Designing a minibinder for a Xanthomonas PqqD family protein

The target is a PqqD family protein from Xanthomonas, and the sequence used here may be a single domain of it. Its binding site spans a group of beta strands, neighbouring helices and the loops around them.

Target sequence: MHPGKLLFPYRLGPWMRIAPSTIVARTSGCLAAEMGDELVLMSTEHGLYLSLDAIGKNIWSHLDPPCAFATLCDRLSAEYSAPRATIETDVTAMLHTLRDAGAVEMRA

Starting binder, 71 residues: MEEKMRHDAFFLKRGGRIVSEEVDGKNIVRASVIDENGNIKVKEKVYEDLPKTPEEQAKRSLEVIDEALSQ

Here is the predicted structure of the unmutated complex.
């Protein structure tokens, strides 16, 4: 659990698949601030916060301007050597978590 | 890249609740965090004026989160 453990009470899945054309965007009421090596996202609408590690910060950087799920995964596949299916699975879980926390919106 | 793209972390380290309210010209900020043992820690601070910018609001909220984590 220590250090850098995930101390966030959220469900672990299974997550619904995200259609390739789904547009992912940051929520306008979500504030972001650096805390050490982490990025803290704070949703005023939902009263929730969560912190992102280095990979999470990189993913977050791709969401402004809004981008399609497929495009996001394309970019990450170019940056990381993980299998595409693994990237899609992990990003799907993260995006649902961010949506539930009020940090992102997903529009078909 | 395998070391950097971890399934079980979802690229998140911690989370909790953060509330910022305006009461009588003051800004009340409260954070609730879950520590490494699963215990809930709460910190509340009262700022004597309202934040003037979203950046100031974020900074205040981060201060309270950090202090809650340090308890």
């Amino acid at each position: 659990m220590h250090p850098g453990k995930l101390l966030f009470p959220y469900r672990l899945g299974p997550w619904m698949r995200i259609a390739p054309s789904t547009i992912v965007a940051r929520t306008s009421g979500c504030l972001a601030a650096e805390m050490g090596d982490e990025l803290v996202l704070m949703s005023t609408e939902h009263g929730l916060y969560l912190s992102l590690d280095a990979i999470g910060k990189n993913i977050w950087s791709h969401l402004d301007p809004p981008c399609a799920f497929a495009t996001l995964c394309d970019r990450l596949s170019a940056e990381y050597s993980a299998p595409r299916a693994t990237i899609e699975t992990d990003v799907t879980a993260m995006l649902h978590t961010l949506r539930d926390a009020g940090a992102v919106e997903m529009r078909a | 890249m395998e070391e950097k793209m971890r399934h079980d972390a979802f690229f998140l380290k911690r989370g909790g609740r953060i509330v910022s309210e305006e009461v009588d010209g003051k800004n009340i900020v409260r954070a609730s965090v879950i520590d490494e043992n699963g215990n809930i820690k709460v910190k509340e601070k009262v700022y004597e004026d309202l934040p003037k910018t979203p950046e100031e609001q974020a900074k205040r909220s981060l201060e309270v989160i950090d202090e809650a984590l340090s308890q």

All structures and effects described here come from a structural model, so they are plausible predictions that no experiment has checked. Each mutant is made from and compared with the reference, the best binder so far, and its mutations carry forward only if it becomes the new reference. Residues belong to the binder unless marked as the target's.

1. What does L12G+S61L do? Loop residue Leu12 rests against target Leu6, Tyr10, Leu50 and Thr97, while helix residue Ser61 grazes target Met42. The mutant is predicted to bind more weakly. It cannot be placed reliably on the target, but losing the leucine at position 12 may cost nonpolar contact.

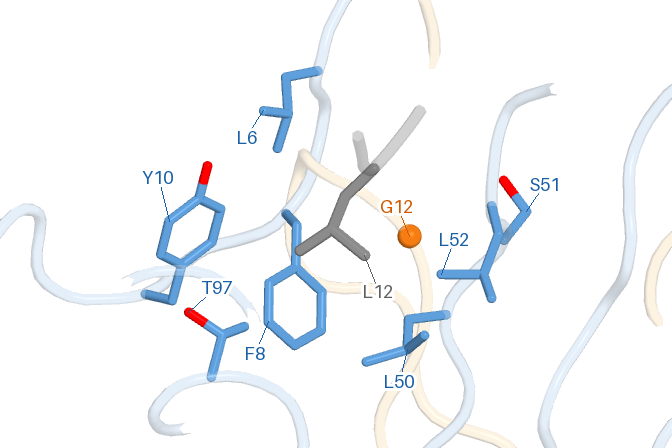
L12G overlaid on the reference pose near target Leu6, Tyr10, Leu50 and Thr97, with the old residue gray, the new one orange and the target's residues blue. Each close-up shows one of several predicted models, with close polar atoms joined by dashes; a bond that most other predictions lack is treated as absent in the text.

2. How does M5L+F10L fare? In the same loop, Met5 touches target Tyr80, Ile87 and Asp90, and Phe10 touches target Tyr10, Leu12 and Ala93. Predicted binding is weaker. The pose is uncertain, though leucine may lack the reach of methionine or the broad face of phenylalanine.

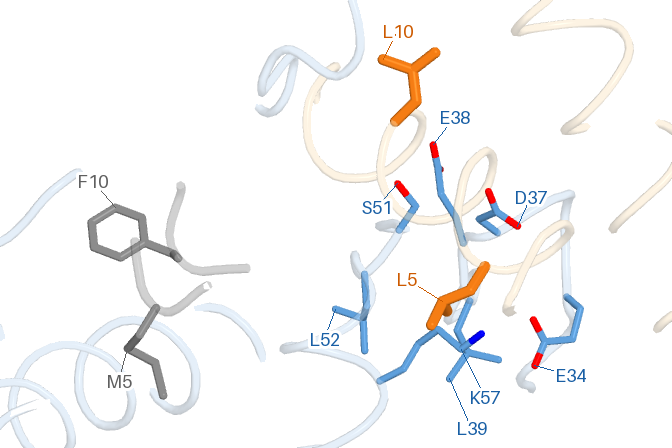
M5L+F10L overlaid on the reference pose, with target Glu38, Ser51 and Leu52.

3. What comes of L12G+S61L+D66E? This repeats mutant 1 and also lengthens helix residue Asp66, which lies against target Met35. The model again predicts weaker binding. No dependable pose emerges, and the longer acid evidently does not offset the other two mutations.

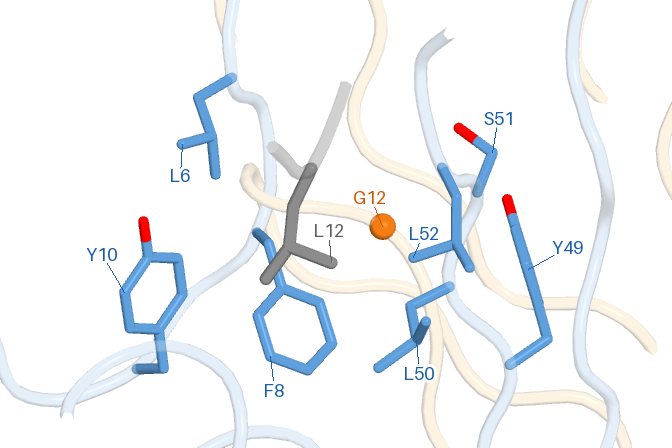
L12G overlaid on the reference pose, with target Leu6, Tyr10 and Leu50.

4. What about H7K+I34V+E67V? Loop residue His7 meets target Asp90, strand residue Ile34 brushes target Leu7, and helix residue Glu67 has no lasting contact. Predicted binding is about the same, and the reference stays. The new contacts are unclear, so the mutations could be individually mild or could cancel out.

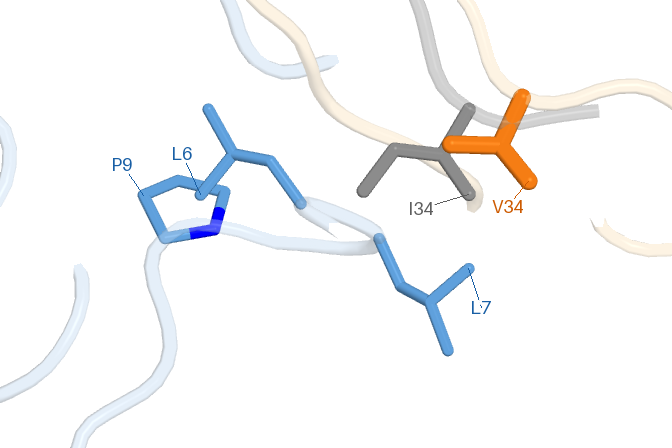
I34V with target Leu6, Leu7 and Pro9.

5. What follows from A9L+R14Q+I34H? Loop residue Ala9 has no steady partner, and Ile34 only skims the target. Strand residue Arg14 forms a salt bridge with target Glu38 and backbone hydrogen bonds with target Ser51. This mutant is predicted to bind more weakly. Its placement is unresolved, but neutral glutamine cannot keep the salt bridge, which may contribute.

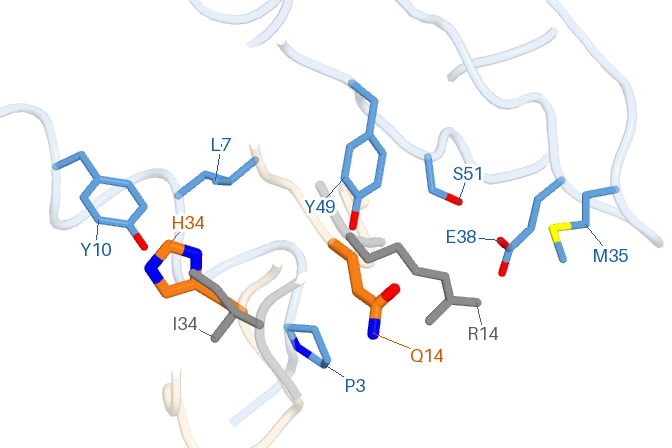
R14Q+I34H with target Leu7, Glu38 and Ser51.

6. How does L12G+G15I+S61L compare? It adds to mutant 1 a change at strand residue Gly15, which lightly touches target Leu7, Phe8, Tyr49 and Leu50. It is predicted to bind much more tightly and becomes the reference. The binder shifts: Leu61 settles against target Met42 and Thr44, Phe10 reaches target Thr97, and Lys13 gains a backbone hydrogen bond to target Ser51 while leaving target Asp53. Only G15I separates this from mutant 1, so it makes the difference in this setting. Gly12 and Ile15 make only faint contacts, which do not explain the gain. Isoleucine favors strand conformations and may steady a segment that glycine leaves floppy.

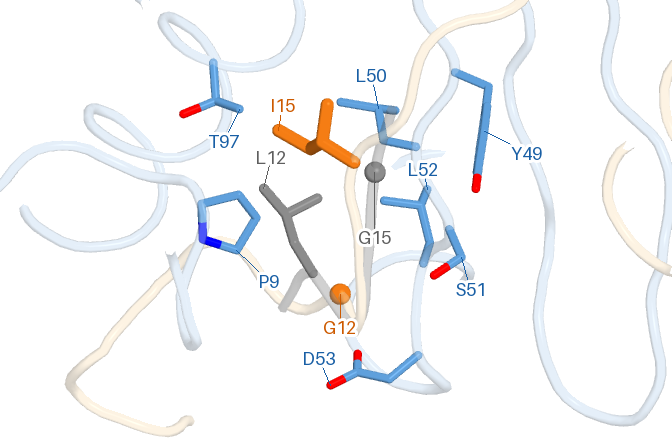
L12G+G15I with target Tyr49, Leu50, Ser51 and Asp53.

7. What does M5L+I15G+N37D do? Met5 now sits among target Ile55, Leu76, Tyr80, Ala82 and Ile87. Ile15 grazes target Tyr49 and Leu50, and loop residue Asn37 has no regular contact. Predicted binding is much weaker. No pose is trustworthy, but restoring Gly15 plausibly loosens the strand, and the other mutations may add to the loss.

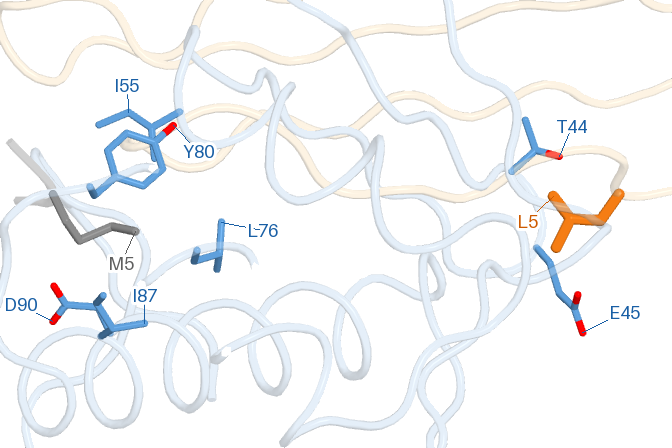
M5L overlaid on the reference pose, with target Ile55, Tyr80 and Ile87.

8. What happens with F11K+G16L? Loop residue Phe11 nestles among target Ile55, Gly56, Ile59, Asp90 and Met94, its backbone bonded to target Asp53. Strand residue Gly16 pairs with the backbone of target Tyr49. The mutant is predicted to bind far more weakly. Its contacts are uncertain, but a charge probably suits the largely nonpolar patch poorly, and leucine may crowd the paired strands.

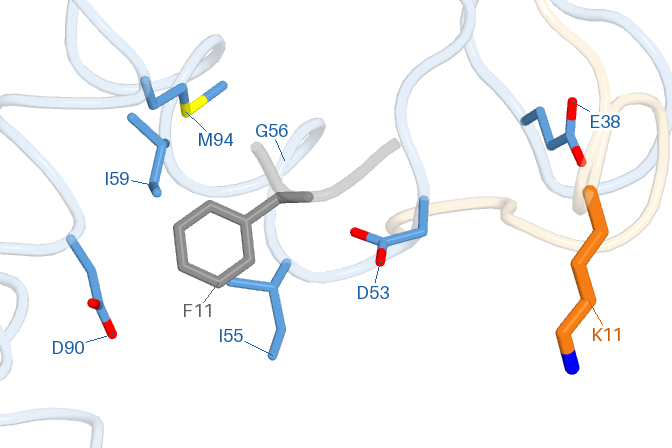
F11K overlaid on the reference pose, with target Ile55, Ile59 and Met94.

9. How does K13S+A58Y+I65Y fare? Loop residue Lys13 forms a salt bridge with target Glu38 and hydrogen bonds with target Ser51. On the helix, Ala58 meets target Leu31, and Ile65 meets target Met42 and Tyr49. Much weaker binding is predicted. With no settled pose, both the lost charge and crowding by the tyrosines are possible causes.

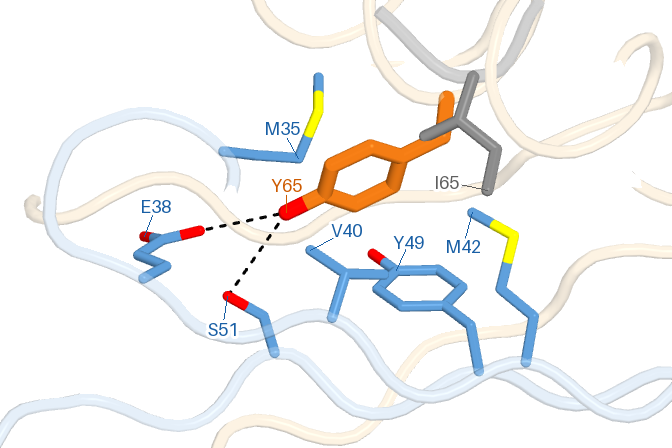
I65Y with target Val40, Met42 and Tyr49.

10. What about M5H+A58V? Met5 occupies the patch around target Tyr80 and Ile87, and Ala58 touches target Leu31. Predicted binding is weaker. Val58 keeps that contact, but His5 has no steady partner, and Lys13 loses a backbone hydrogen bond to target Ser51. The more polar histidine seems the likelier cause, though it is not tested alone.

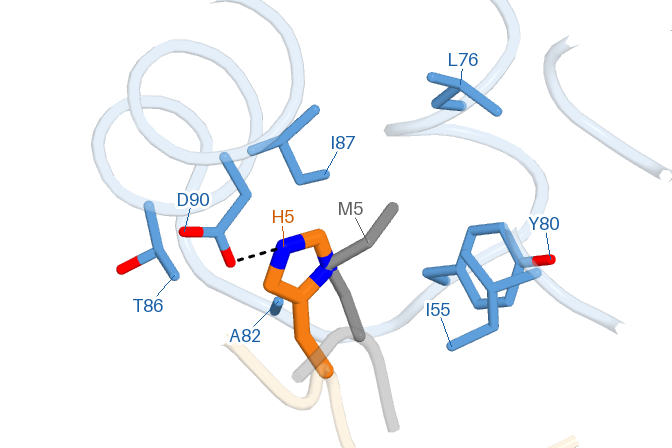
M5H with target Ile55, Tyr80, Ile87 and Asp90.

11. What comes of A9K+L61S? Ala9 has a backbone hydrogen bond with target Met94, and Leu61 covers target Met42 and Thr44. This mutant is predicted to bind much more weakly. Lys9 lies against target Ala93, while Ser61 hardly reaches target Met42. Lost nonpolar contact at position 61 is a likely reason, though the loop change may share the blame.

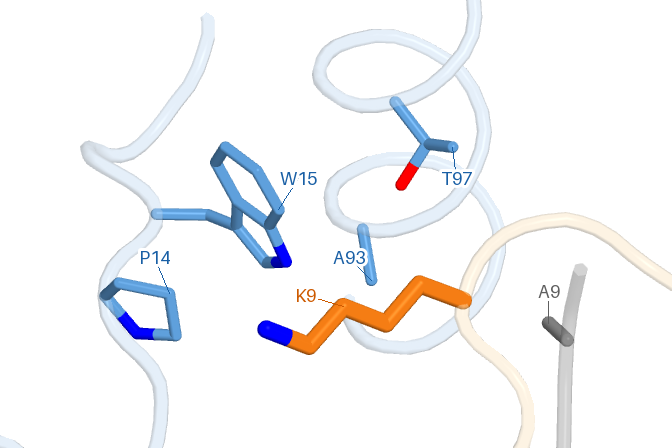
A9K with target Trp15, Ala93 and Thr97, the old binder overlaid on the new pose.

12. What follows from M5Y+R17Y? Met5 lies among target Ile55, Leu76, Tyr80, Ala82 and Ile87, and strand residue Arg17 skims target Gly47, Leu48 and Tyr49. Predicted binding is stronger, making this the reference. Tyr5 contacts target Tyr80, Ala82, Thr86 and Ile87 and hydrogen bonds to target Asp90. Tyr17 rests on target Leu48, while Lys13 loses its salt bridge with target Glu38. A ring tipped with a hydroxyl may suit the mixed surface at position 5 better than leucine or the shorter histidine, but either tyrosine could supply the gain.

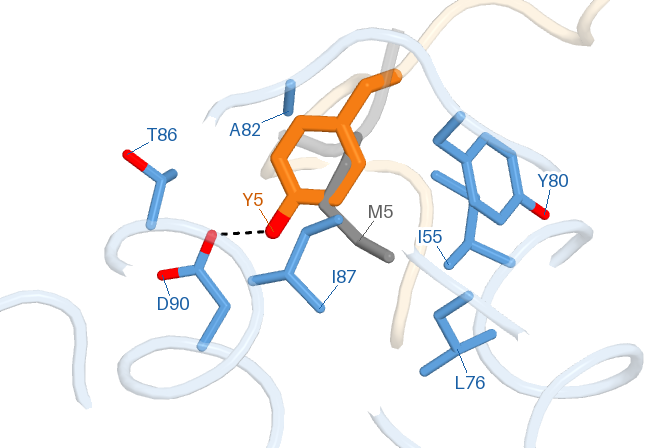
M5Y with target Tyr80, Thr86, Ile87 and Asp90.

13. What does I15G+Y17R do? In the reference, Ile15 leans on target Leu7 and Tyr17 on target Leu48. The mutant is predicted to bind far more weakly and has no reliable placement. Since mutant 6 does well with Arg17, the return of flexible Gly15 is the stronger suspect, as in mutant 7.

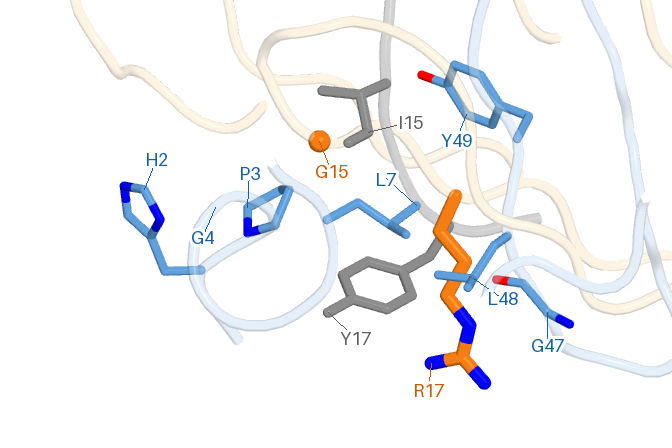
I15G+Y17R overlaid on the reference pose, with target Leu7, Leu48 and Tyr49.

14. How does K4I+L62D compare? Loop residue Lys4 brushes target Ile55 and Tyr80, and helix residue Leu62 presses against target Ala33, Met35 and Val40. Predicted binding is far weaker. The pose is in doubt, but burying an aspartate against these nonpolar residues would probably be costly.

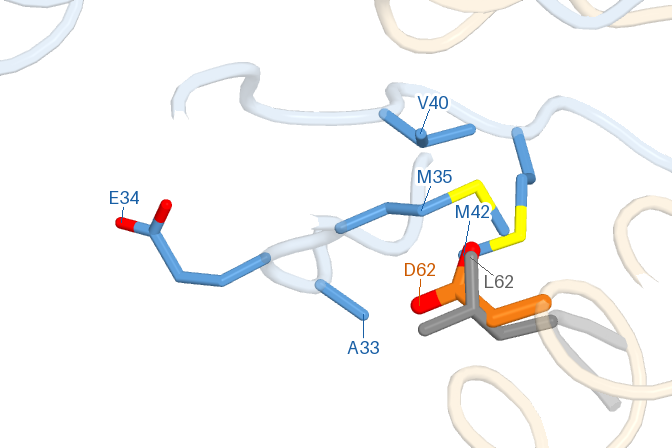
L62D overlaid on the reference pose, with target Ala33, Met35 and Val40.

15. What happens with Y17W+I65Y? Tyr17 touches target Leu48, and Ile65 sits against target Met42 and Tyr49. The model predicts much weaker binding and gives no firm pose. Either larger side chain may fit poorly, although I65Y also appears in mutant 9, which suggests limited room at position 65.

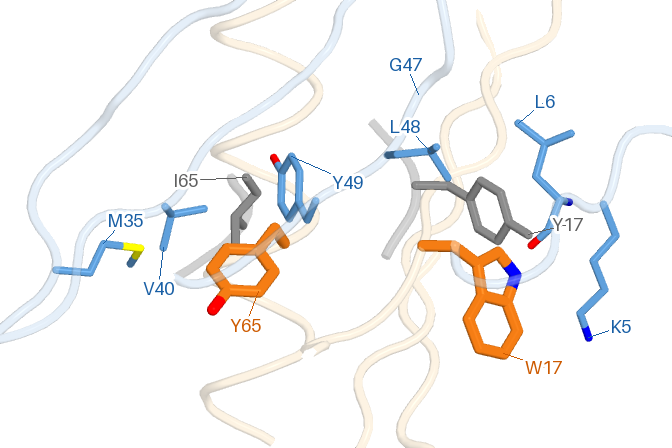
Y17W+I65Y with target Met35, Val40, Leu48 and Tyr49.

16. What about E2Q+L62R? Loop residue Glu2 touches target Glu79, and Leu62 covers target Ala33, Met35 and Val40. This mutant is predicted to bind much more weakly. Its contacts cannot be assigned, but together with mutant 14 it suggests that this patch disfavors a charge of either sign.

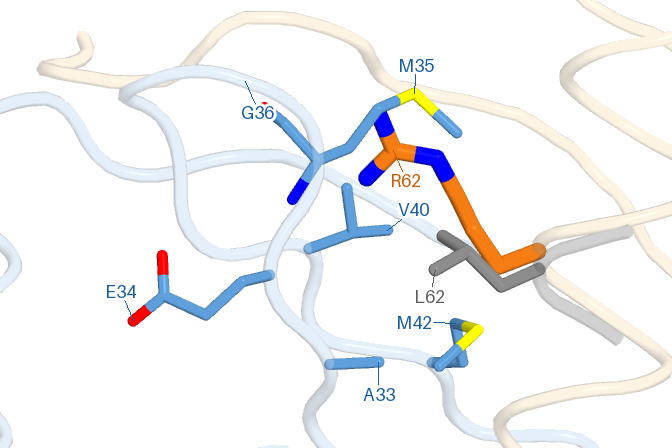
L62R overlaid on the reference pose, with target Ala33, Met35 and Val40.

17. What comes of A9L+G16L+I34Y? Ala9 now forms backbone hydrogen bonds with target Ala54, Ile55 and Gly56. Gly16 pairs with target Tyr49, and Ile34 has no lasting contact. Predicted binding is much weaker. The arrangement is unresolved, but leucine may obstruct a close backbone approach at position 9 or 16, the latter echoing mutant 8.

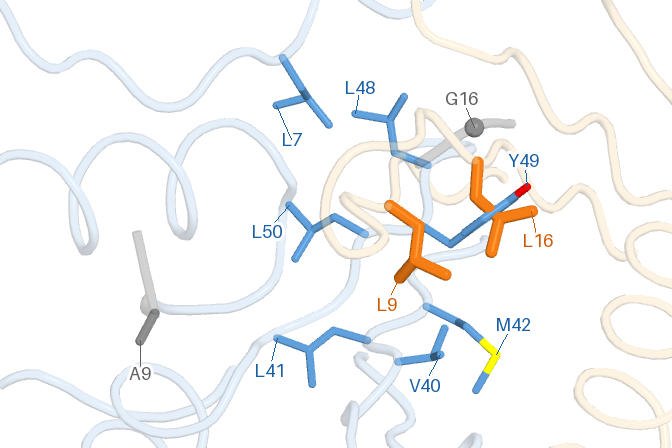
A9L+G16L overlaid on the reference pose, with target Leu48, Tyr49 and Leu50.

18. How does G12S+Q57E+A58L fare? Gly12 pairs with the backbone of target Ser51, and helix residues Gln57 and Ala58 touch target Leu31. Far weaker binding is predicted. In a shifted pose, Ser12 adds a hydrogen bond to target Glu38, Glu57 bonds to target Tyr49, and Leu58 spreads over target Leu31, Ala32, Ala33 and Met42. However, hydrogen bonds from His7 to target Asp90 and from Arg14 to target Ser51 disappear. The added bulk may displace the binder, costing more than the new contacts repay.

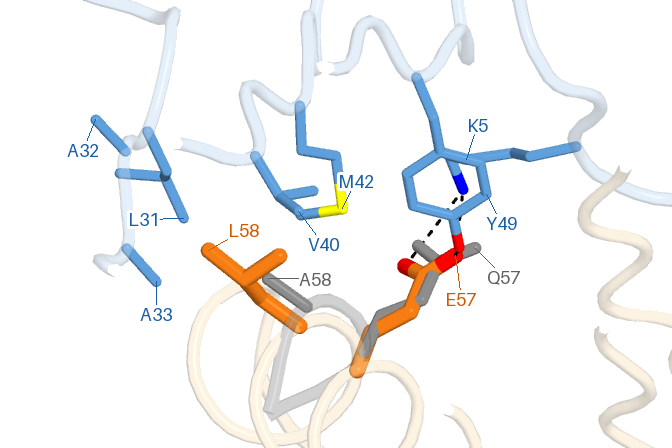
Q57E+A58L with target Leu31, Met42 and Tyr49, the old binder overlaid on the new pose.

The best design overall is mutant 12, which carries M5Y+L12G+G15I+R17Y+S61L. It is predicted to bind much more tightly than the starting binder, and its interface is modelled with confidence.

Final sequence: MEEKYRHDAFFGKRIGYIVSEEVDGKNIVRASVIDENGNIKVKEKVYEDLPKTPEEQAKRLLEVIDEALSQ

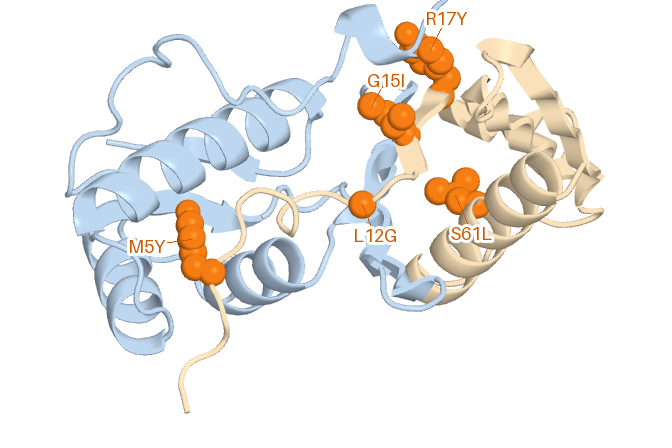
The final complex, with the target pale blue, the binder pale orange and the side chains that differ from the start as orange spheres.

For this target, the predictions favor a binder strand that pairs with the target's own, through backbone bonds from Gly12 and Arg14 to target Ser51, Gly16 to target Tyr49, and Ile18 to target Gly47. The best supported choice is isoleucine over glycine at position 15. Around it, the favored design has a positive Arg14 for target Glu38, a small Gly16, and an aromatic Tyr17 on target Leu48.

Against the target's helices, the predictions favor aromatic loop residues. Tyr5 combines nonpolar contact with a hydrogen bond to target Asp90. In the final model, Phe10 fills the patch at target Ile55, Ile59 and Met94 that Phe11 holds in earlier designs, and Phe11 lies against target Leu50, Leu52, Met94 and Thr97. Over the target's strands, the favored helix face is aliphatic, with a small Ala58 beside Leu61, Leu62 and Ile65.

The predictions argue against glycine at position 15, charges at 11 and 62, serine at 61, and extra bulk at 16, 58 and 65. Apart from position 15, these cautions rest on mutations made together, so each remains an inference.